Client: The target is dihydrofolate reductase from Fusobacteriaceae, an enzyme of folate metabolism. The site spans helices, loops and strands, mixing hydrophobic and charged residues.

Target sequence: MISLIVAFDENRVIGKNNKLPWNIPEDMEKFKKATMGNIIIMGRNTFEGIGRPLPGRINIVITKDESFHYKGVEVFHSVEEALEEALKLGKEVFFIGGESIYRQVADLVDKFYISYIHGKYDGDSYFPEISLSNFQIIKEEIYDDFIYKEYEKNTLAL

Starting minibinder: QSFFDDELDRKMVEELFREIYAEAVGEEPEGGVTAAELLRRLARRGGLSRRARRELEDMLEILENIVENYPDLPSIEFYEELVEEVRAVLQ

Modelled complex:
């Protein structure tokens, strides 16, 4: 299963200087619960913003920099290479950002995990406009600071 | 920033074991019972389903990865204890 997990505000901001602009513990709980024991795939800038690989997940970084290596991280040079290897592992695959990665993978995703953050934050990266018309909401949870939704691809669309 | 939250990671692992226990025995455990105690209960009961065994094997893989690669975590002893308790259930 190919999944995408994202939190974005009312202006579709996902980050500033490679970091989250907000501190919302319940949203981080959703992220950790979804990804723990699974595969996370990210761009180089997102990895640098996090600072080290996340415990209990298989950490994959996509970068064109052939010299990039980091202990505890598997490195690939394209989305296609990363997915080919990740799908062999029999675990759920989560794209976790940033903007360029989300744009490249939008049409490959089977499941979206989306937190709609209330408010308008100052940011420098954005979640691309992606059509969800072929997806249905299978979970919705309302929190004070955000609305959480899970979207699965419609089986009837094929 | 909050991606490295030792307390929250431990909470998520505790919740995963509560879910595995509830599925395996068919009822929710009472509040305040630790994952280690739930695992000791499973070990005493015996009779794991194939599904419950697979879920515990998956959790063991996660825990072993944490213990091997992140020995400096504040909660490292929590993970080390759970490795031993899961191994005891699976034997």
């Amino acid at each position: 299963m190919i999944s995408l997990i994202v939190a974005f505000d009312e202006n579709r901001v996902i980050g500033k200087n490679n970091k989250l602009p907000w501190n919302i513990p319940e949203d981080m709980e959703k992220f950790k619960k979804a990804t723990m024991g699974n595969i996370i795939i990210m761009g180089r800038n997102t990895f640098e913003g996090i600072g080290r690989p996340l415990p209990g997940r298989i950490n994959i970084v996509i970068t064109k920099d052939e010299s990039f290596h980091y202990k505890g991280v598997e490195v690939f040079h394209s989305v296609e290479e990363a997915l080919e290897e990740a799908l062999k592992l029999g675990k759920e695959v989560f794209f976790i950002g940033g903007e360029s990665i989300y744009r490249q993978v939008a049409d490959l995703v089977d499941k979206f995990y989306i937190s709609y953050i209330h408010g308008k934050y100052d940011g420098d990266s954005y979640f691309p406009e992606i059509s969800l018309s072929n997806f249905q909401i299978i979970k919705e949870e309302i929190y004070d600071d955000f609305i959480y939704k899970e979207y699965e691809k419609n089986t009837l669309a094929l | 920033q909050s991606f490295f939250d030792d307390e929250l990671d431990r909470k998520m692992v505790e919740e995963l074991f509560r879910e595995i226990y509830a599925e395996a025995v068919g009822e929710e455990p009472e509040g305040g019972v630790t994952a280690a105690e739930l695992l000791r209960r499973l070990a005493r009961r015996g009779g794991l389903s194939r599904r419950a065994r697979r879920e515990l094997e998956d959790m063991l893989e996660i825990l072993e990865n944490i213990v091997e690669n992140y020995p400096d975590l504040p909660s490292i002893e929590f993970y080390e204890e759970l490795v031993e308790e899961v191994r005891a259930v699976l034997q």

Consultant: All the structures and outcomes here come from computational predictions of the interface, not from measurements.

Client: What does F3->L + D5->S + R87->K do to the binder?

Consultant: F3 nestles among target L20, M28, F31, I50 and L54; D5 grazes target K32, and R87 has no steady contact. The variant ranks far lower, with no reliable pose. Leucine may underfill that hydrophobic pocket, though its effect isn't isolated.

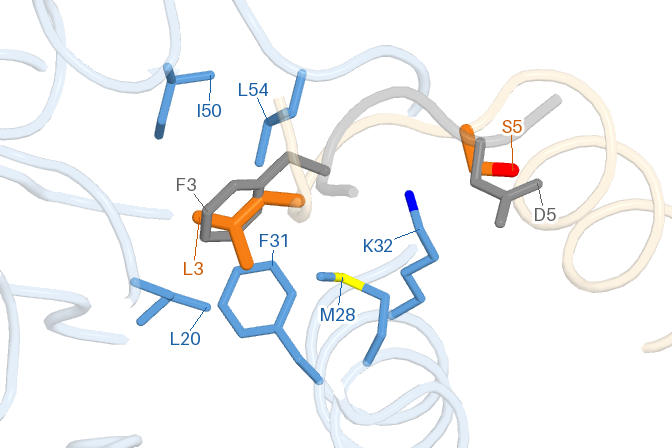
F3->L + D5->S near target M28, F31 and K32, with old side chains gray, new ones orange and target residues blue. Each close-up shows one of several predicted models, with close polar atoms joined by dashes; the discussion ignores those that don't recur across predictions.

Client: And Y70->S?

Consultant: Loop residue Y70 rests against target R52 and P55. The modelled interface improves greatly, making this the working design. Serine only brushes those residues, while binder Q1 gains a hydrogen bond to the target's I24 backbone. Perhaps tyrosine is too bulky here.

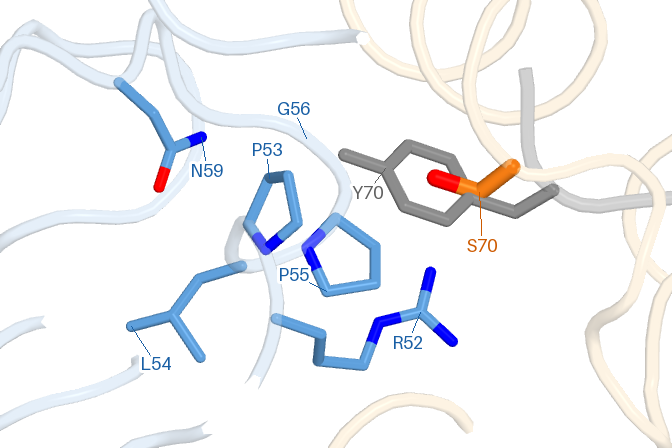
Y70->S beside target R52 and P55.

Client: What about F3->Y + L8->N + K11->G?

Consultant: F3 fills its pocket; in helix 1, L8 touches target K32 and K11 has no steady partner. The predicted loss is large, and placement becomes uncertain. A buried hydroxyl or a glycine-loosened helix could be responsible.

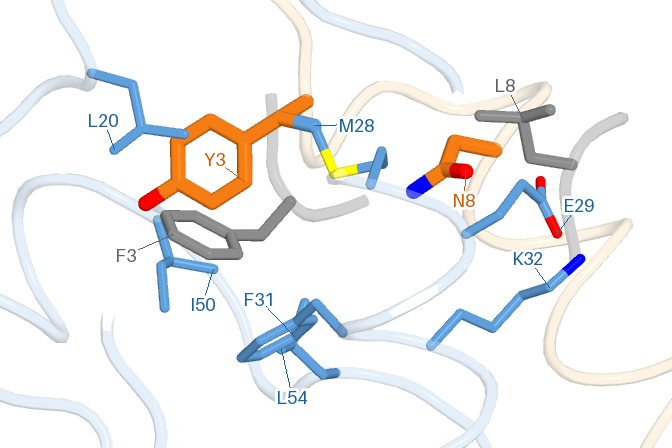
F3->Y + L8->N near target E29, F31 and K32.

Client: S70->L?

Consultant: S70 skims target R52 and P55. Leucine ranks higher and is carried forward. It packs against target P55, and binder F4 gains contacts with target I50 and L54. A medium-sized hydrophobic side chain seems to suit the proline ring.

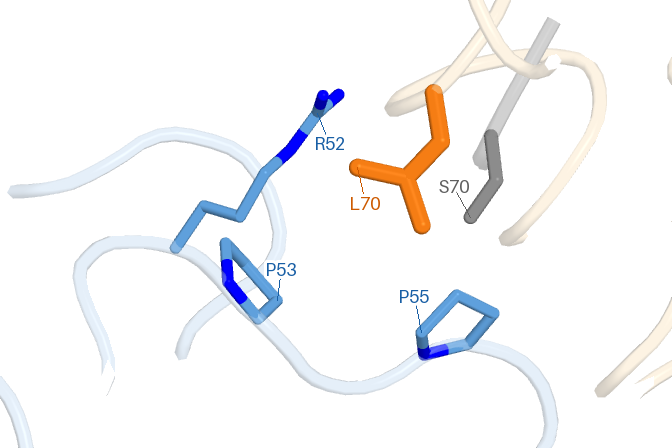
S70->L beside target R52, P53 and P55.

Client: How does S2->N + D5->A + D9->I fare?

Consultant: S2 and D5 make only glancing contacts, but D9, in helix 1, forms salt bridges with target K32 and R57. The modelled interface deteriorates sharply, leaving no dependable pose. Losing the acid is the likeliest cause.

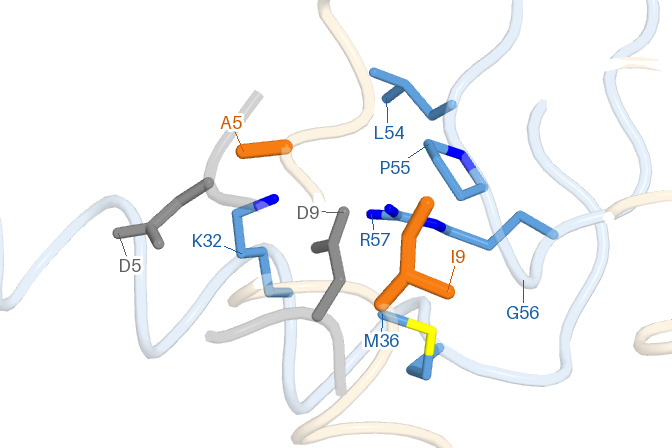
D9->I + D5->A, overlaid on the working design's pose, near target K32 and R57.

Client: And D9->Q + L16->A + L70->M?

Consultant: D9 holds those bridges, L16 touches target M36, and L70 meets target P55. This is expected to be a much weaker binder, without a trustworthy pose. Lost charge and reduced packing could both contribute.

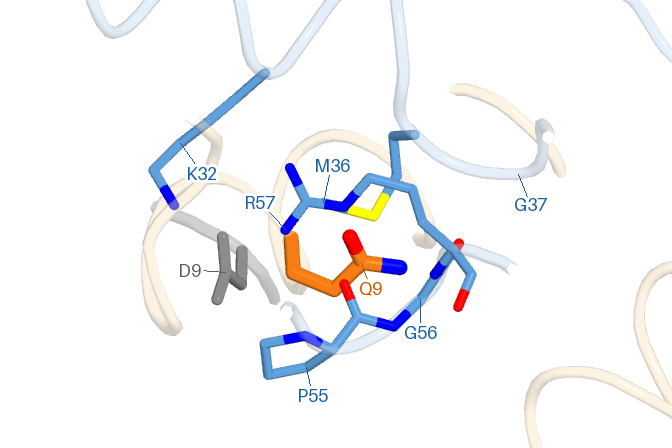
D9->Q, overlaid on the working design's pose, near target K32, M36 and R57.

Client: F4->E + L8->A + M12->Y?

Consultant: F4 covers target I50, R52, L54 and P55, while L8 and M12 lie against the target helix bearing K32. The variant ranks far lower and cannot be placed confidently. Glutamate probably suits F4's largely hydrophobic patch poorly, but the other edits may matter too.

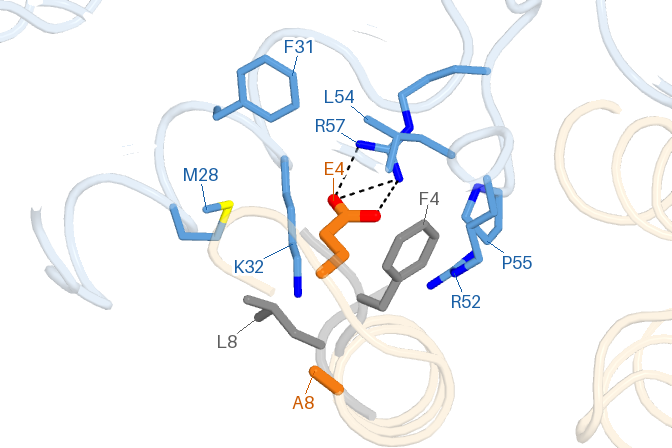
F4->E + L8->A near target K32, R52, L54 and P55.

Client: What of F3->L + L8->E + D58->E?

Consultant: F3 occupies the pocket, L8 touches target E29 and K32, and D58 meets target K91. The result is a large predicted loss with no settled pose. Suspicion again falls on the missing ring, although E8 might also repel target E29.

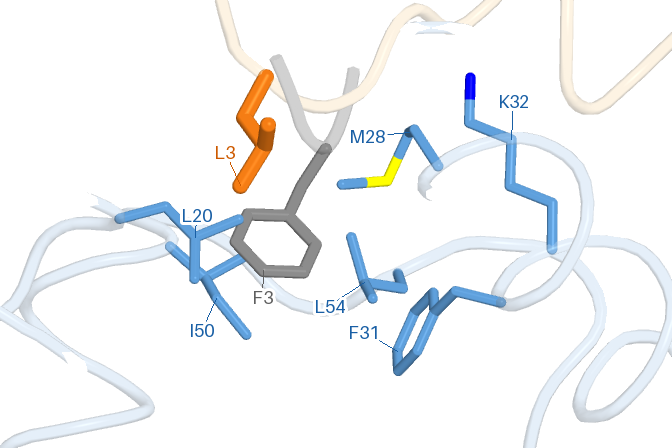
F3->L among target L20, M28, F31, I50 and L54.

Client: N69->F + L70->Y + L73->S?

Consultant: N69, ending helix 3, contacts target K71 and G72; both leucines touch target P55. The modelled interface deteriorates greatly. F69 adds a backbone hydrogen bond to target R52 and Y70 meets target R52 and P55, but S73 disengages and binder F3 loses target L20. Two added rings may crowd this corner.

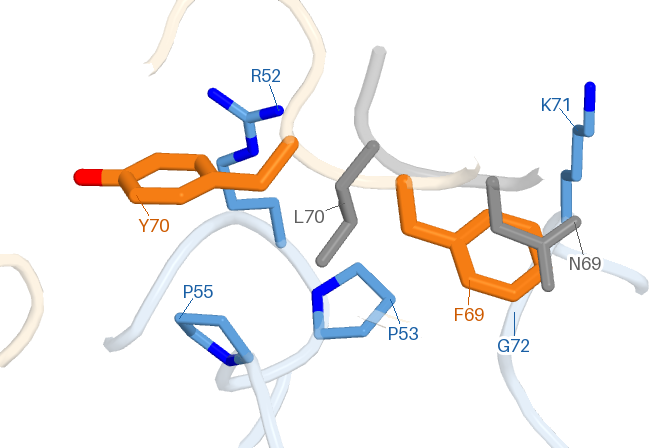
L70->Y + N69->F near target R52, P55, K71 and G72.

Client: How about S2->K + M12->W + V13->D?

Consultant: S2 is peripheral, M12 contacts target E29, K32, K33 and M36, and V13 also touches that methionine. The variant ranks far lower, its placement unresolved. Tryptophan may be too large, and aspartate is a poor partner for methionine.

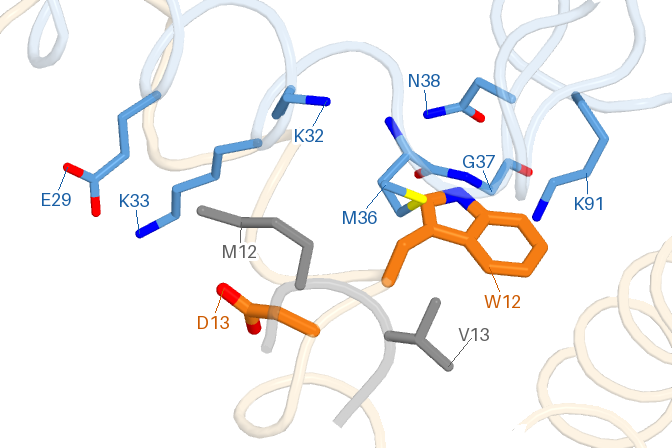
M12->W + V13->D, overlaid on the working design's pose, near target K32, K33 and M36.

Client: Q1->S + E15->Q + I62->D?

Consultant: Q1 and E15 hardly reach the target, whereas I62, in helix 3, sits against target G37 and G56. The predicted loss is large. The binder docks differently, with D62 bridging to target K32, R52 and R57. That basic cluster may draw the new acid into a poorer arrangement.

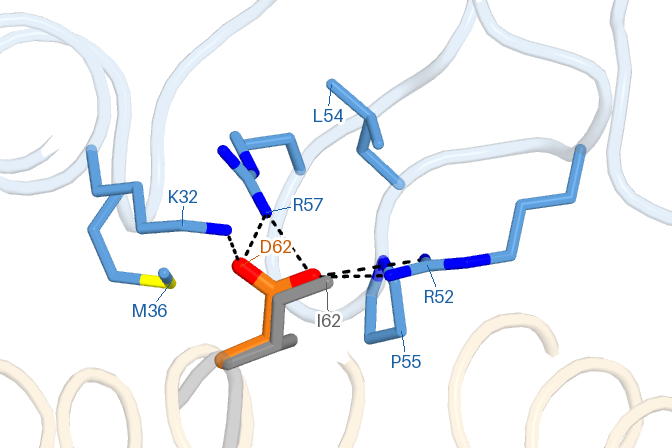
I62->D near target K32, R52 and R57, with the earlier binder overlaid on the variant's pose.

Client: And I62->V alone?

Consultant: Isoleucine spans target G37 and G56. With valine, the design is expected to be a much weaker binder. Of those two contacts only G56 remains, suggesting that reach matters against glycines, which have no side chain to close the gap.

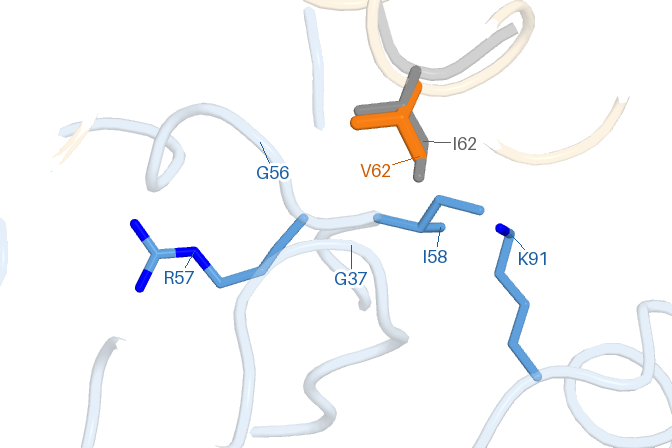
I62->V beside target G37 and G56.

Client: S2->M + M59->S + L70->I?

Consultant: S2 brushes target M28 and K32, M59 grazes target G37, and L70 rests on target P55. This ranks far lower and yields no reliable pose. Those modest contacts don't explain so large a drop.

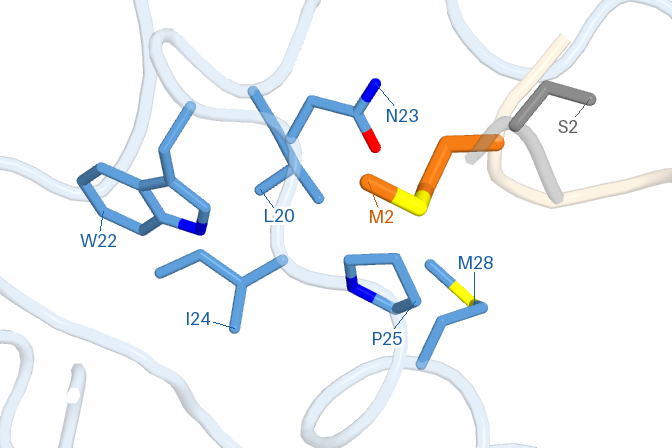
S2->M near target N23, P25 and M28.

Client: What happens with D9->E + N65->R + L73->E?

Consultant: D9 pairs with target K32 and R57, N65 just reaches target G72, and L73 touches target P55. The modelled interface improves, and all three edits join the working design. E9 keeps both bridges and adds target P55, which E73 only skims. From helix 3, R65 lies against target I58 and bridges to target E74 and E85. The added charge pairing plausibly helps, though no edit is isolated.

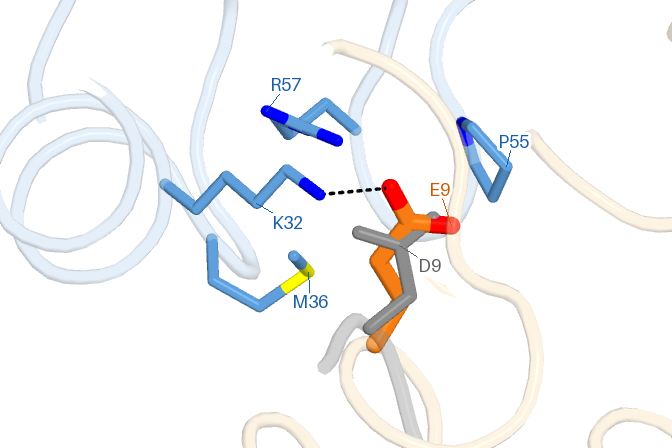
D9->E among target K32, M36, P55 and R57.

Client: F3->Y by itself?

Consultant: F3 still contacts target L20, M28, F31, I50 and L54. Adding the hydroxyl brings a large predicted loss. Tyrosine loses target L20, and binder E9 loses its bridge to target R57. The pocket apparently tolerates a polar tip poorly.

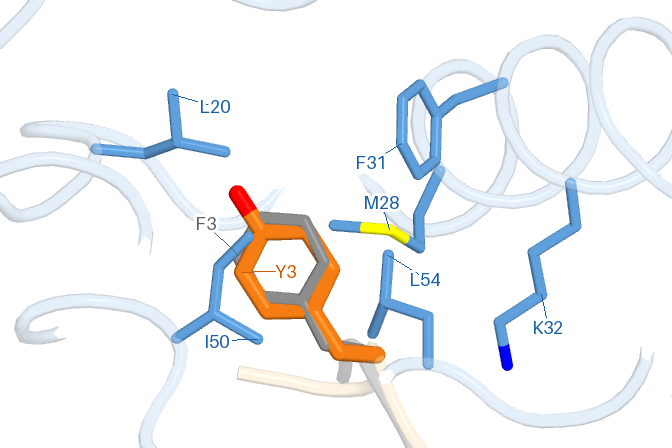
F3->Y among target L20, M28, F31, I50 and L54.

Client: M12->I + I62->V + R65->S?

Consultant: M12 touches target K32, K33 and M36; I62 now meets target G37, I39, I58 and K91; R65 holds its salt bridges. The variant ranks far lower. The pose changes, putting V62 on target P53 and P55, and S65 on target K71. Helix 3 probably loses its anchors, consistent with valine's effect alone.

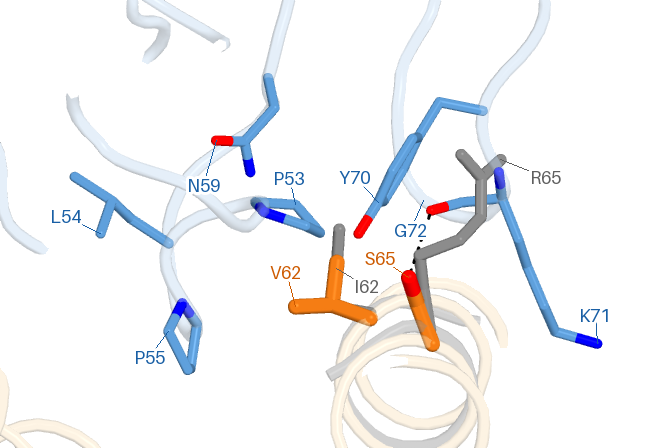
I62->V + R65->S near target P53, P55 and K71, with the earlier binder overlaid on the variant's pose.

Client: L70->Q?

Consultant: L70 now lies against target K71 and G72. The modelled interface deteriorates. Glutamine hydrogen-bonds to the target's R57 backbone but loses target K71, while binder I62 loses target G37 and I39. The bond seemingly fails to repay the lost packing.

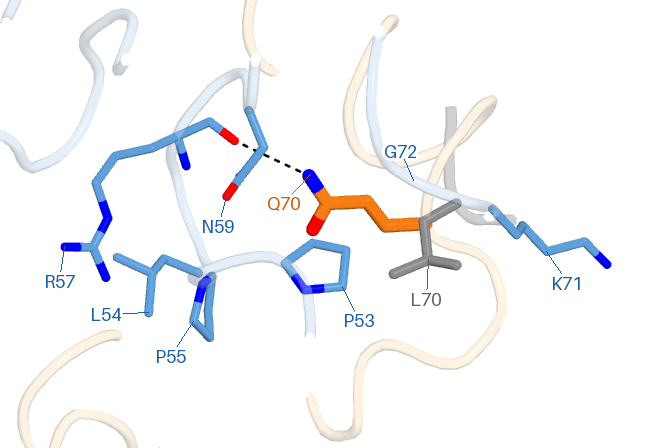
L70->Q near target R57, K71 and G72.

Client: And L8->T?

Consultant: L8 only grazes target K32 in the working design. Threonine ranks far lower and makes no steady contact. The contacts hardly explain this; its beta-branched side chain might destabilize helix 1.

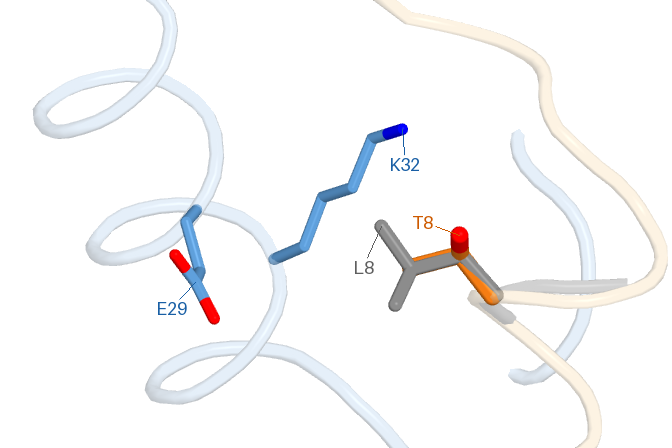
L8->T beside target E29 and K32.

Client: Which design comes out best?

Consultant: The one carrying D9->E + N65->R + Y70->L + L73->E relative to the start. It has a confident modelled interface and is expected to be a much stronger binder than the starting design.

Its sequence: QSFFDDELERKMVEELFREIYAEAVGEEPEGGVTAAELLRRLARRGGLSRRARRELEDMLEILERIVENLPDEPSIEFYEELVEEVRAVLQ

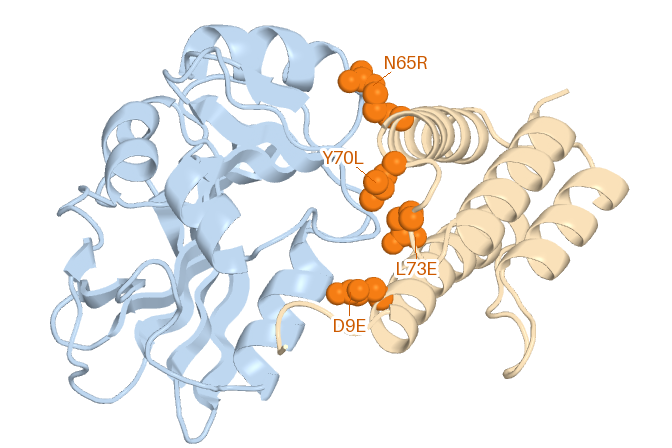
The whole complex, target pale blue and binder pale orange, with side chains that differ from the start as orange spheres.

Client: So what does this target want from a binder?

Consultant: The predictions favor phenylalanine at binder position 3 for the hydrophobic pocket, isoleucine at 62 against target G37, and leucine at 8 despite its light contact. At 70, leucine ranks above serine and glutamine, and serine well above tyrosine. Single edits support all of these.

With less certainty, combined edits favor keeping F4 against target L54 and P55, an acid at 9 for target K32 and R57, and arginine at 65 for target E74 and E85. They also favor hydrophobic binder residues M12, V13 and L16 around target M36.

The predictions argue against a hydroxyl in the pocket, a shorter side chain at 62 and threonine at 8, and probably against neutralizing position 9 or putting acids on the hydrophobic contacts. New salt bridges or hydrogen bonds seem to offer little when they cost the existing packing.